# Antibody Fv variants against an RNA-binding S4 domain-containing protein

Target, an RNA-binding S4 domain-containing protein from Gammaproteobacteria: MAQNTNVTITGEYIELNKLLKFESLVDSGGHAKQVIADGLVFVNGEVATQTRKKIINGDVVEFNGEYLRIHAN

Starting antibody Fv: VH: QVQLQQSGAEVKKPGESLKISCEASGYTFTFYSIGWVRQMPGKGLEWMGIIRIYNSDTRYSPPFQGQVTITADRSITTAYLEWSSLKASDTAMYYCARSKSYDGASGLDPWGQGTLVTVSS VL: DIQMTQSPDSLAVSLGERATINCESSQTLYFEIFKKYYLAWYQQKPGQPPKLLISWASNRASGVPDRFSGSGSGTSFTLTISSLQAEDVAVYYCQQSGSGTITFGQGTRLEIK

Folding the sequences together gives this model.
Amino acid sequence: MAQNTNVTITGEYIELNKLLKFESLVDSGGHAKQVIADGLVFVNGEVATQTRKKIINGDVVEFNGEYLRIHAN
Amino acid sequence: QVQLQQSGAEVKKPGESLKISCEASGYTFTFYSIGWVRQMPGKGLEWMGIIRIYNSDTRYSPPFQGQVTITADRSITTAYLEWSSLKASDTAMYYCARSKSYDGASGLDPWGQGTLVTVSS
Amino acid sequence: DIQMTQSPDSLAVSLGERATINCESSQTLYFEIFKKYYLAWYQQKPGQPPKLLISWASNRASGVPDRFSGSGSGTSFTLTISSLQAEDVAVYYCQQSGSGTITFGQGTRLEIK
Repeated sequence: MAQNTNVTITGEYIELNKLLKFESLVDSGGHAKQVIADGLVFVNGEVATQTRKKIINGDVVEFNGEYLRIHAN
Repeated sequence: QVQLQQSGAEVKKPGESLKISCEASGYTFTFYSIGWVRQMPGKGLEWMGIIRIYNSDTRYSPPFQGQVTITADRSITTAYLEWSSLKASDTAMYYCARSKSYDGASGLDPWGQGTLVTVSS
Repeated sequence: DIQMTQSPDSLAVSLGERATINCESSQTLYFEIFKKYYLAWYQQKPGQPPKLLISWASNRASGVPDRFSGSGSGTSFTLTISSLQAEDVAVYYCQQSGSGTITFGQGTRLEIK
């Protein structure tokens, strides 16, 4: 079964690189940039190529088997 | 050139321990997972398990849980498959393969060349 | 565990003809959270490790010739080789991923008729 984590963000969006770091999926912003550039991160089923892509309510982000469901309050 | 280089063929006796290796090169090792697949002589592919390199999380296929140990050493970009006590039924070809995802969703690519393990009865 | 059954176990196809290999899963491979079919196809030539051909049921891996295509939905999937070449002699495996573990089909041996 895919692992699901619900992530609550406090603003309208979070940048993809910051989301990965905030969820401790990478060690640094540099690692976040690298994994995104390498095509290892998917947003809503499609590879994400923009390091600072705006991730909003309802988005699903996947990296290395971790699935993040985004919820804005 | 992304490459997985496996250790050489092994001939062992039942009850002996064994640790085979899978050395990765040409990519950032910690961004990926490494899986292991068994192929018994003349048979199909069997999933054994996987390690997420970044945090060393491991998951085993049920028949292999408690039968083998999957580890990795990030400092030499190498994954391992280990038996504490081999059985004759462990005679097989063993492949490592890289995965973008710990769940294998993107498929396995590339594969190592394989390590033939022969355990004489 | 999701069981994967391939058919036929073996087939012989003339050069230039279409080869079709089927894979049936015991449960749907559609995963709603990501809206993808978690199915892959591999080719294993004699004496070689497997090679990824198709991921997510229909996405060709880099470097895989256009004659290879994947299709299907739910529990039923097909690998098609539109015009068989001599180098396509191999055993083909389907693979599911996302049920908590990976499972391979038993394999289909493809030969030249």

The site spanned a target helix (H31, Q34, V35), the neighboring L40 and F42, and the strands and turn from V60 to R69. The heavy chain met the helix and target N64, while light CDR-L1 lay across target F42, V60 and Y67. Numbering is sequential along each chain, rather than by an antibody scheme.

All structures and outcomes here were computed, and none was tested by experiment. Each variant was made from the running best and compared with it.

## Heavy Y32R

Heavy Y32R was predicted to bind far worse. The CDR-H1 tyrosine had rested against target L40, a nonpolar neighbor that may suit a ring better than a charged side chain. The variant could not be placed reliably on the target, so that explanation remained tentative.

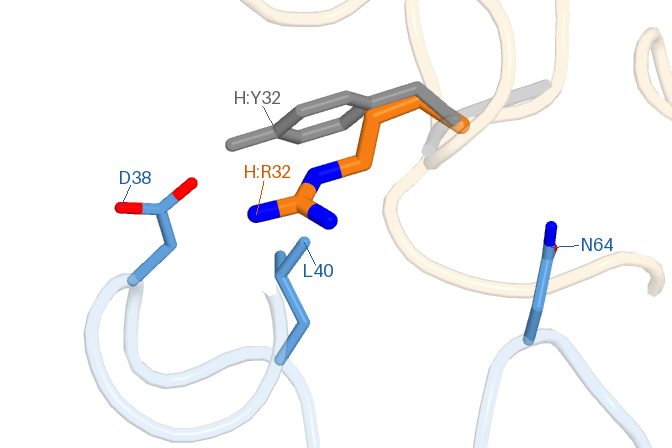
Heavy Y32R laid onto the earlier design's pose near target D38, L40 and N64, with the old side chain gray, the new one orange and target residues blue. Each close-up shows one of several predicted models, with close polar atoms joined by dashes; the text goes by what most predictions agree on, which may be fewer bonds.

## Heavy Y102G and light S99G

With heavy Y102G and light S99G, predicted affinity was lower. Heavy G102 still bonded to target N64 through its backbone, but light G99 lost the backbone hydrogen bond to target M1. Heavy S101 also lost its bonds to target E62 and G65, and light W56 left target F42. The glycines may have loosened both CDR3 loops.

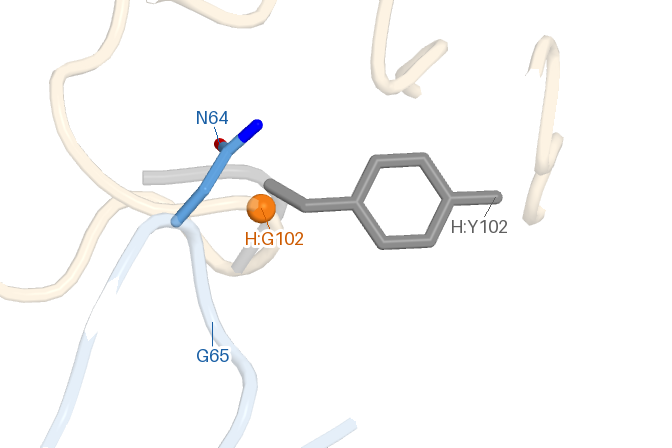
Heavy Y102G beside target N64 and G65.

## Light I33L

Light I33L was expected to help, and it became the running best. The CDR-L1 isoleucine had touched target N4, V60, Y67 and R69, whereas leucine kept only V60 and R69. Heavy Y54 also lost contact with target D27. Leucine's shape may have fitted more comfortably, but the contacts did not explain the gain.

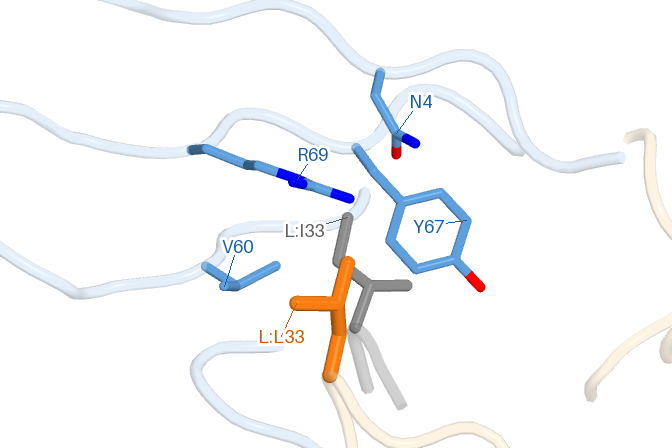
Light I33L with target N4, V60, Y67 and R69.

## Heavy A105S, heavy D109A and light G98L

Heavy A105S, heavy D109A and light G98L together raised predicted affinity, and all were carried forward. None of these CDR3 positions had held a steady target contact, and afterwards only heavy S105 grazed target Y67. An indirect effect on loop shape was plausible, though no single mutation could be credited.

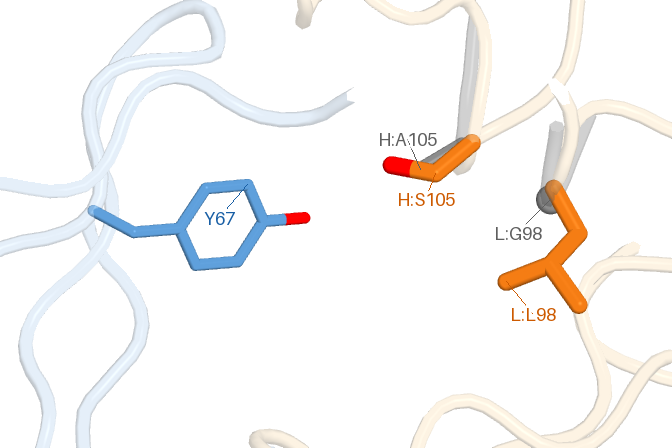
Heavy A105S and light G98L, shown with target Y67.

## Light F34H

Predicted affinity fell sharply with light F34H. Phenylalanine had covered target F42, N44, G45, V60, E62 and Y67, while histidine reached only F42, G45 and Y67. Light K36 also lost a salt bridge to target E46. The smaller, more polar ring probably filled this partly hydrophobic patch poorly.

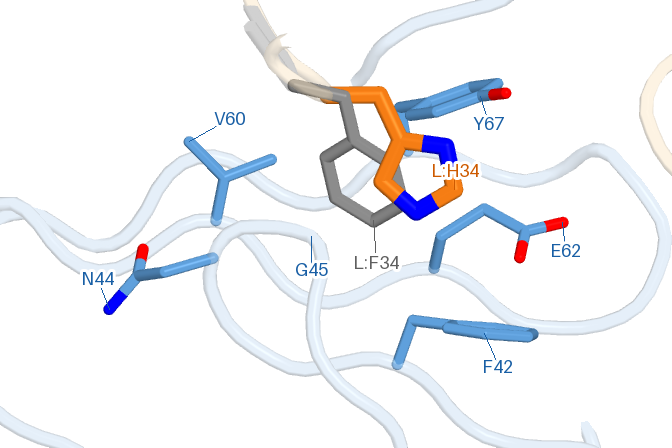
Light F34H among target F42, N44, G45, V60, E62 and Y67.

## Heavy T28V, F31D and D103Q

The variant with heavy T28V, F31D and D103Q was predicted to bind much worse, and its pose was uncertain. Heavy T28 had only brushed target Q34, but heavy F31 had lain against target H31, Q34, V35 and L40, and heavy D103 had hydrogen-bonded to target Y67. Putting a charge in place of the ring was a plausible cause, though it was not tested alone.

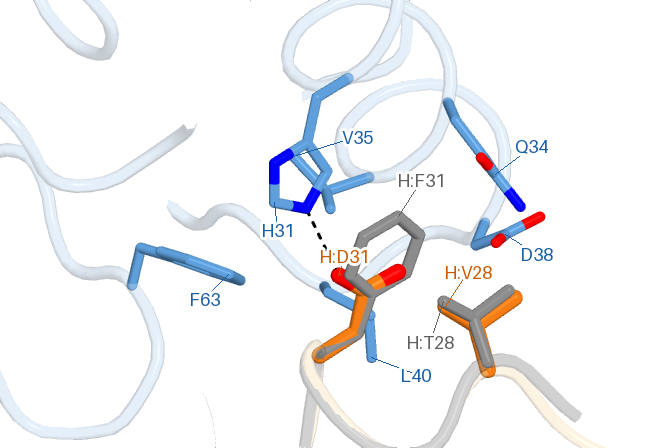
Heavy F31D and T28V near target H31, Q34, V35, D38, L40 and F63.

## Heavy Y54T

Heavy Y54T was expected to hurt. In CDR-H2, the tyrosine had skimmed target S24 and L25, and threonine only skimmed target N64. Heavy F31 lost a backbone hydrogen bond to target N64 that the running best had acquired, suggesting that the larger residue might have supported the neighboring loop.

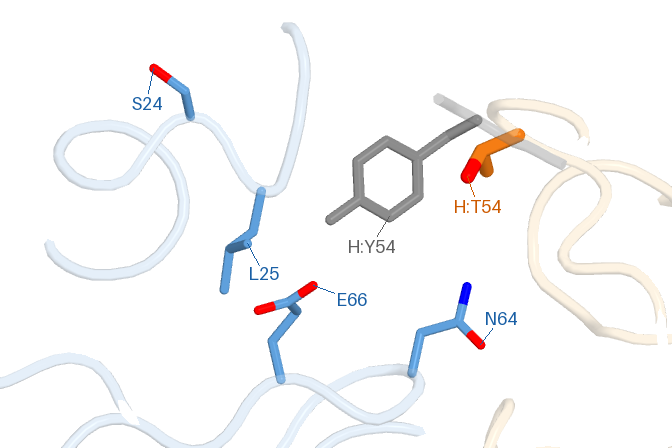
Heavy Y54T with target S24, L25, N64 and E66.

## Heavy D103N and light L33D

Pairing heavy D103N with light L33D lowered predicted affinity. Heavy N103 kept the hydrogen bond to target Y67 and removed a negative charge near target E62. Light D33 formed a salt bridge with target R69 but gave up the Y67 contact that leucine made in the running best, and heavy F31 lost its bond to target N64. The better charge pairing may not have repaid the cost of placing aspartate against target V60.

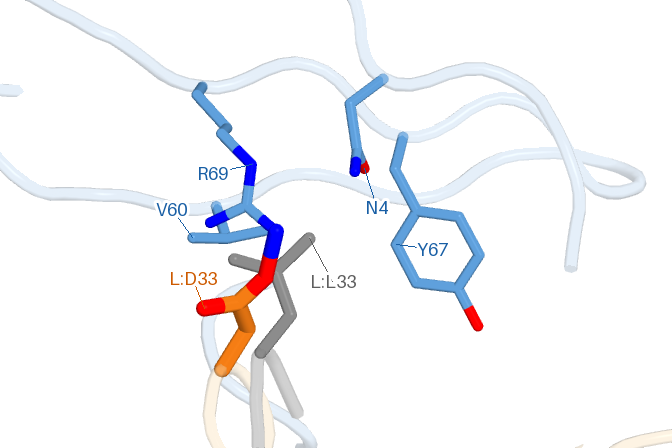
Light L33D with target N4, V60, Y67 and R69.

## Heavy R59Y

Heavy R59Y left predicted affinity about the same and was not kept. The CDR-H2 arginine had hardly reached target M1, whereas tyrosine packed against it. Extra contact with a probably mobile chain end seemed to add little here.

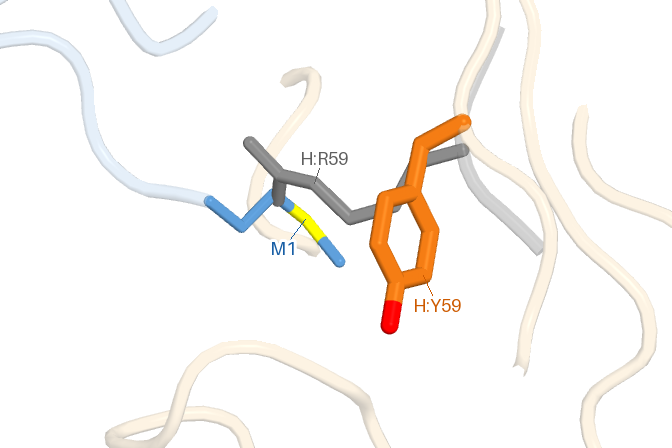
Heavy R59Y beside target M1.

## Light F31L, L33Y and F34I

Light F31L, L33Y and F34I gave a variant predicted to bind far worse, with no dependable pose. Light F31 had contacted target A2 and Y67, while light L33 and F34 had shared target V60 and Y67. The replacements remained largely hydrophobic, so side-chain shape probably mattered in CDR-L1 too.

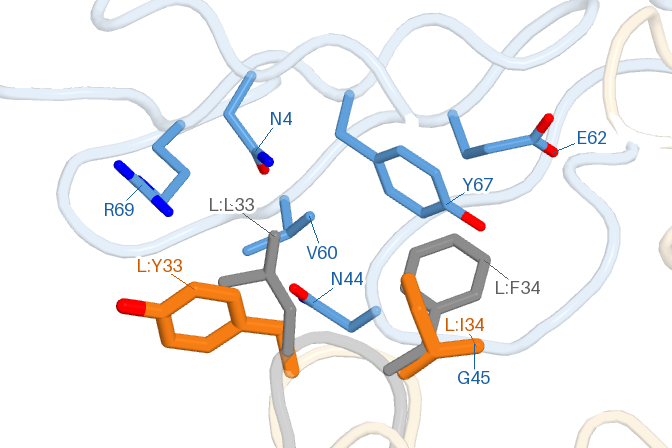
Light F34I and L33Y near target N4, N44, G45, V60, E62, Y67 and R69.

## Heavy F31L, Y54W and Y102H

Together, heavy F31L, Y54W and Y102H were expected to hurt badly. Heavy L31 met the same helix residues and target L40, but lacked the backbone bond to target N64. Heavy W54 remained peripheral, and heavy H102 kept its own bond to target N64. These small contact changes did not account for so large a drop.

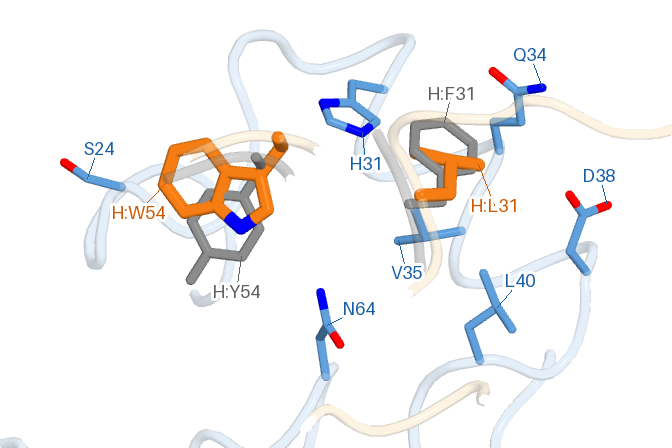
Heavy F31L and Y54W with target S24, H31, Q34, V35, D38, L40 and N64.

## Heavy K100N

Predicted affinity was lower with heavy K100N. Both the CDR-H3 lysine and the asparagine touched target L40, but heavy F31 again lost its bond to target N64. A shorter, neutral side chain may have been less suitable near the acidic target E62.

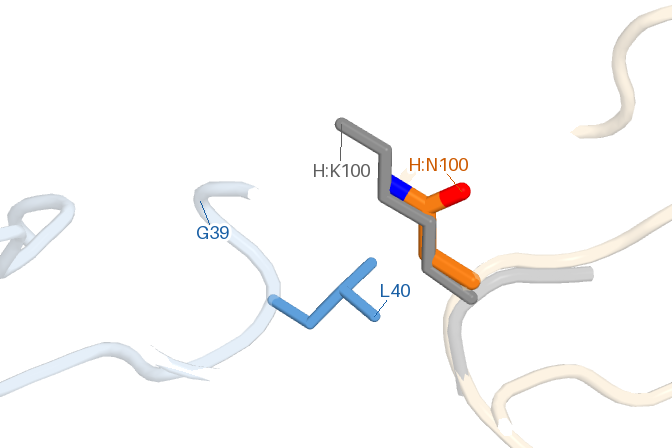
Heavy K100N beside target G39 and L40.

## Heavy D103L, light L33F and light Y38N

Heavy D103L, light L33F and light Y38N produced a large fall in predicted affinity and left the binding orientation unresolved. All the original residues had contacted target Y67, heavy D103 and light Y38 through hydrogen bonds. Disturbing its surroundings from several sides may have been too much.

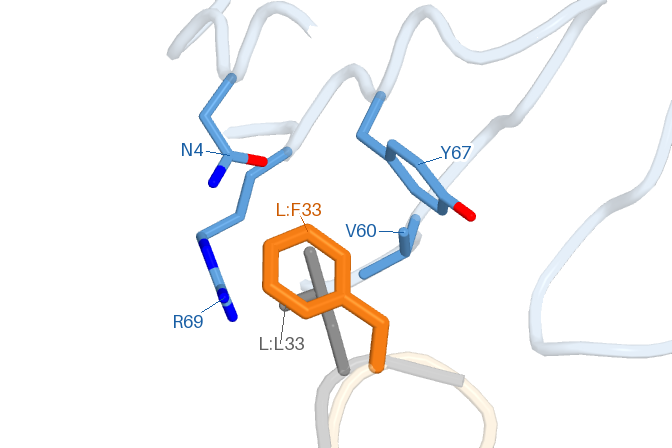
Light L33F near target N4, V60, Y67 and R69.

## Heavy K100R and light G100N

The variant carrying heavy K100R and light G100N was predicted to bind better and became the running best. Where lysine had only packed against target L40, arginine also bonded to its backbone, reached target F42 and formed a salt bridge with target E62. Light N100 turned a glancing contact with target M1 into packing and a hydrogen bond to its backbone.

Meanwhile, heavy S101 lost its bonds to target E62 and G65, and light L33 left target Y67. Arginine's reach and multiple hydrogen-bond donors offered a plausible explanation for the gain, but either mutation could have contributed.

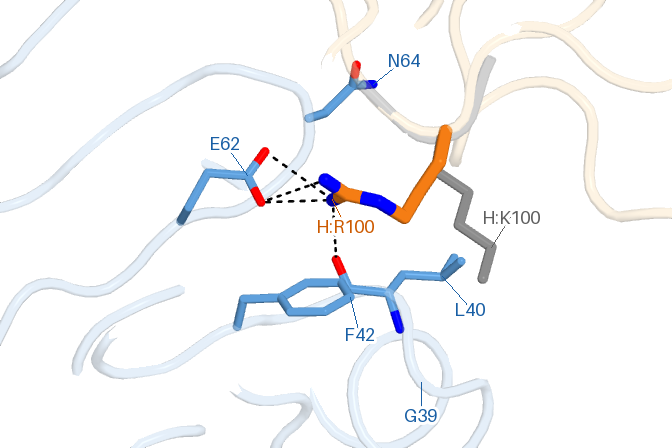
Heavy K100R with target G39, L40, F42, E62 and N64.

## Heavy Y32E and light F34Y

Heavy Y32E with light F34Y was predicted to bind much worse. Light Y34 kept phenylalanine's contacts and added hydrogen bonds to the backbone of target F42 and E62. Heavy E32 still touched target L40, but heavy F31 shifted from target Q34 and L40 toward F63. Either a charge beside the leucine or a hydroxyl crowded into the hydrophobic patch could have been costly.

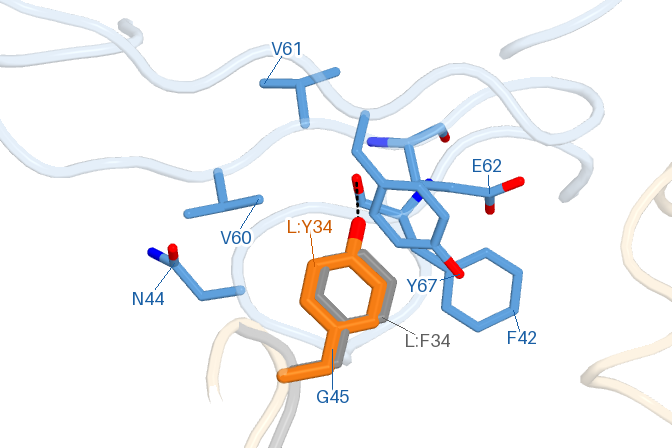
Light F34Y among target F42, N44, G45, V60, V61, E62 and Y67.

## Heavy Y102W and light F34Y

Predicted affinity was far lower with heavy Y102W and light F34Y. Heavy W102 kept the backbone bond to target N64, while heavy F31 lost its own. Light Y34 bonded to the backbone of target F42 but left N44. Both variants containing light F34Y fared poorly, which cast suspicion on the hydroxyl without isolating it.

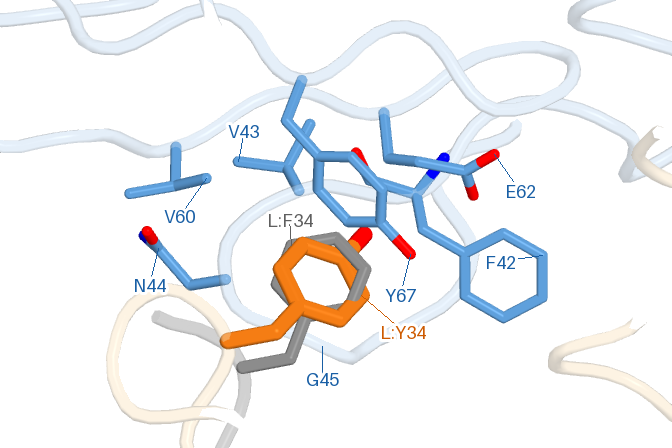
Light F34Y with target F42, V43, N44, G45, V60, E62 and Y67.

## Heavy Y32S and light S99F

The combination of heavy Y32S and light S99F was expected to hurt severely. Serine only grazed target L40 and N64, and light F99 merely brushed target M1, where its predecessor no longer had a steady contact. Heavy F31 lost its bond to target N64, although heavy Y54 and S101 regained hydrogen bonds. Those gains apparently could not offset the changes, which included losing the ring against target L40.

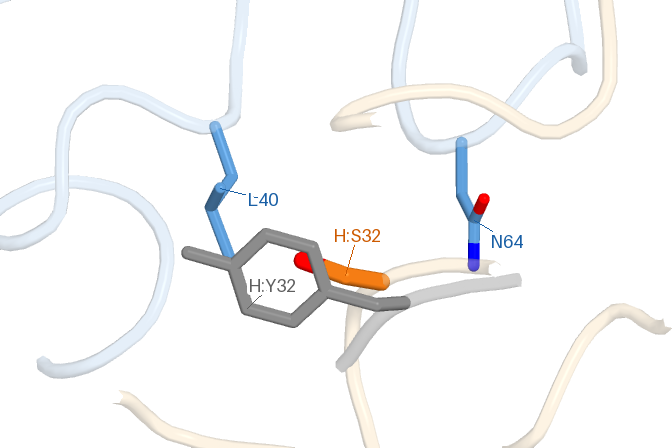
Heavy Y32S beside target L40 and N64.

## Final design

The overall best carried heavy K100R, A105S and D109A with light I33L, G98L and G100N. It was predicted to bind far better than the start, with a confidently modelled interface.

Final Fv: VH: QVQLQQSGAEVKKPGESLKISCEASGYTFTFYSIGWVRQMPGKGLEWMGIIRIYNSDTRYSPPFQGQVTITADRSITTAYLEWSSLKASDTAMYYCARSRSYDGSSGLAPWGQGTLVTVSS VL: DIQMTQSPDSLAVSLGERATINCESSQTLYFELFKKYYLAWYQQKPGQPPKLLISWASNRASGVPDRFSGSGSGTSFTLTISSLQAEDVAVYYCQQSLSNTITFGQGTRLEIK

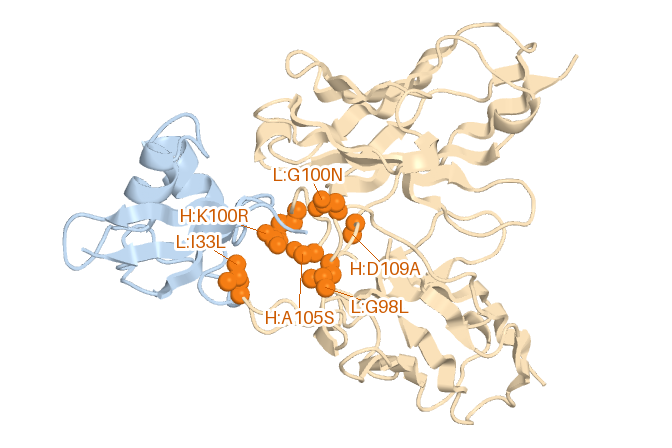
The whole final complex, with the target pale blue, the binder pale orange and side chains that differ from the start as orange spheres.

## What the target wants from a binder

The predictions favored aromatic residues on the target's nonpolar patches: light F34 over target F42, V60 and Y67, heavy F31 against the helix, and heavy Y32 on target L40. Leucine was preferred to isoleucine at light 33, beside target V60 and R69.

Around these, the best model placed arginines at heavy 100 and 52 against target E62 and E66. It hydrogen-bonded target N64 through heavy S33 and the backbones of heavy F31 and Y102, target Y67 through heavy D103 and light Y38, and target M1 through light N100.

The predictions argued against histidine at light 34, arginine at heavy 32, and shortening heavy 54 to threonine or heavy 100 to asparagine. Combined variants also cautioned against tyrosine at light 34, acids on the nonpolar patches and glycine at heavy 102 and light 99. An added hydrogen bond or salt bridge did not reliably raise predicted affinity when the surrounding packing changed with it.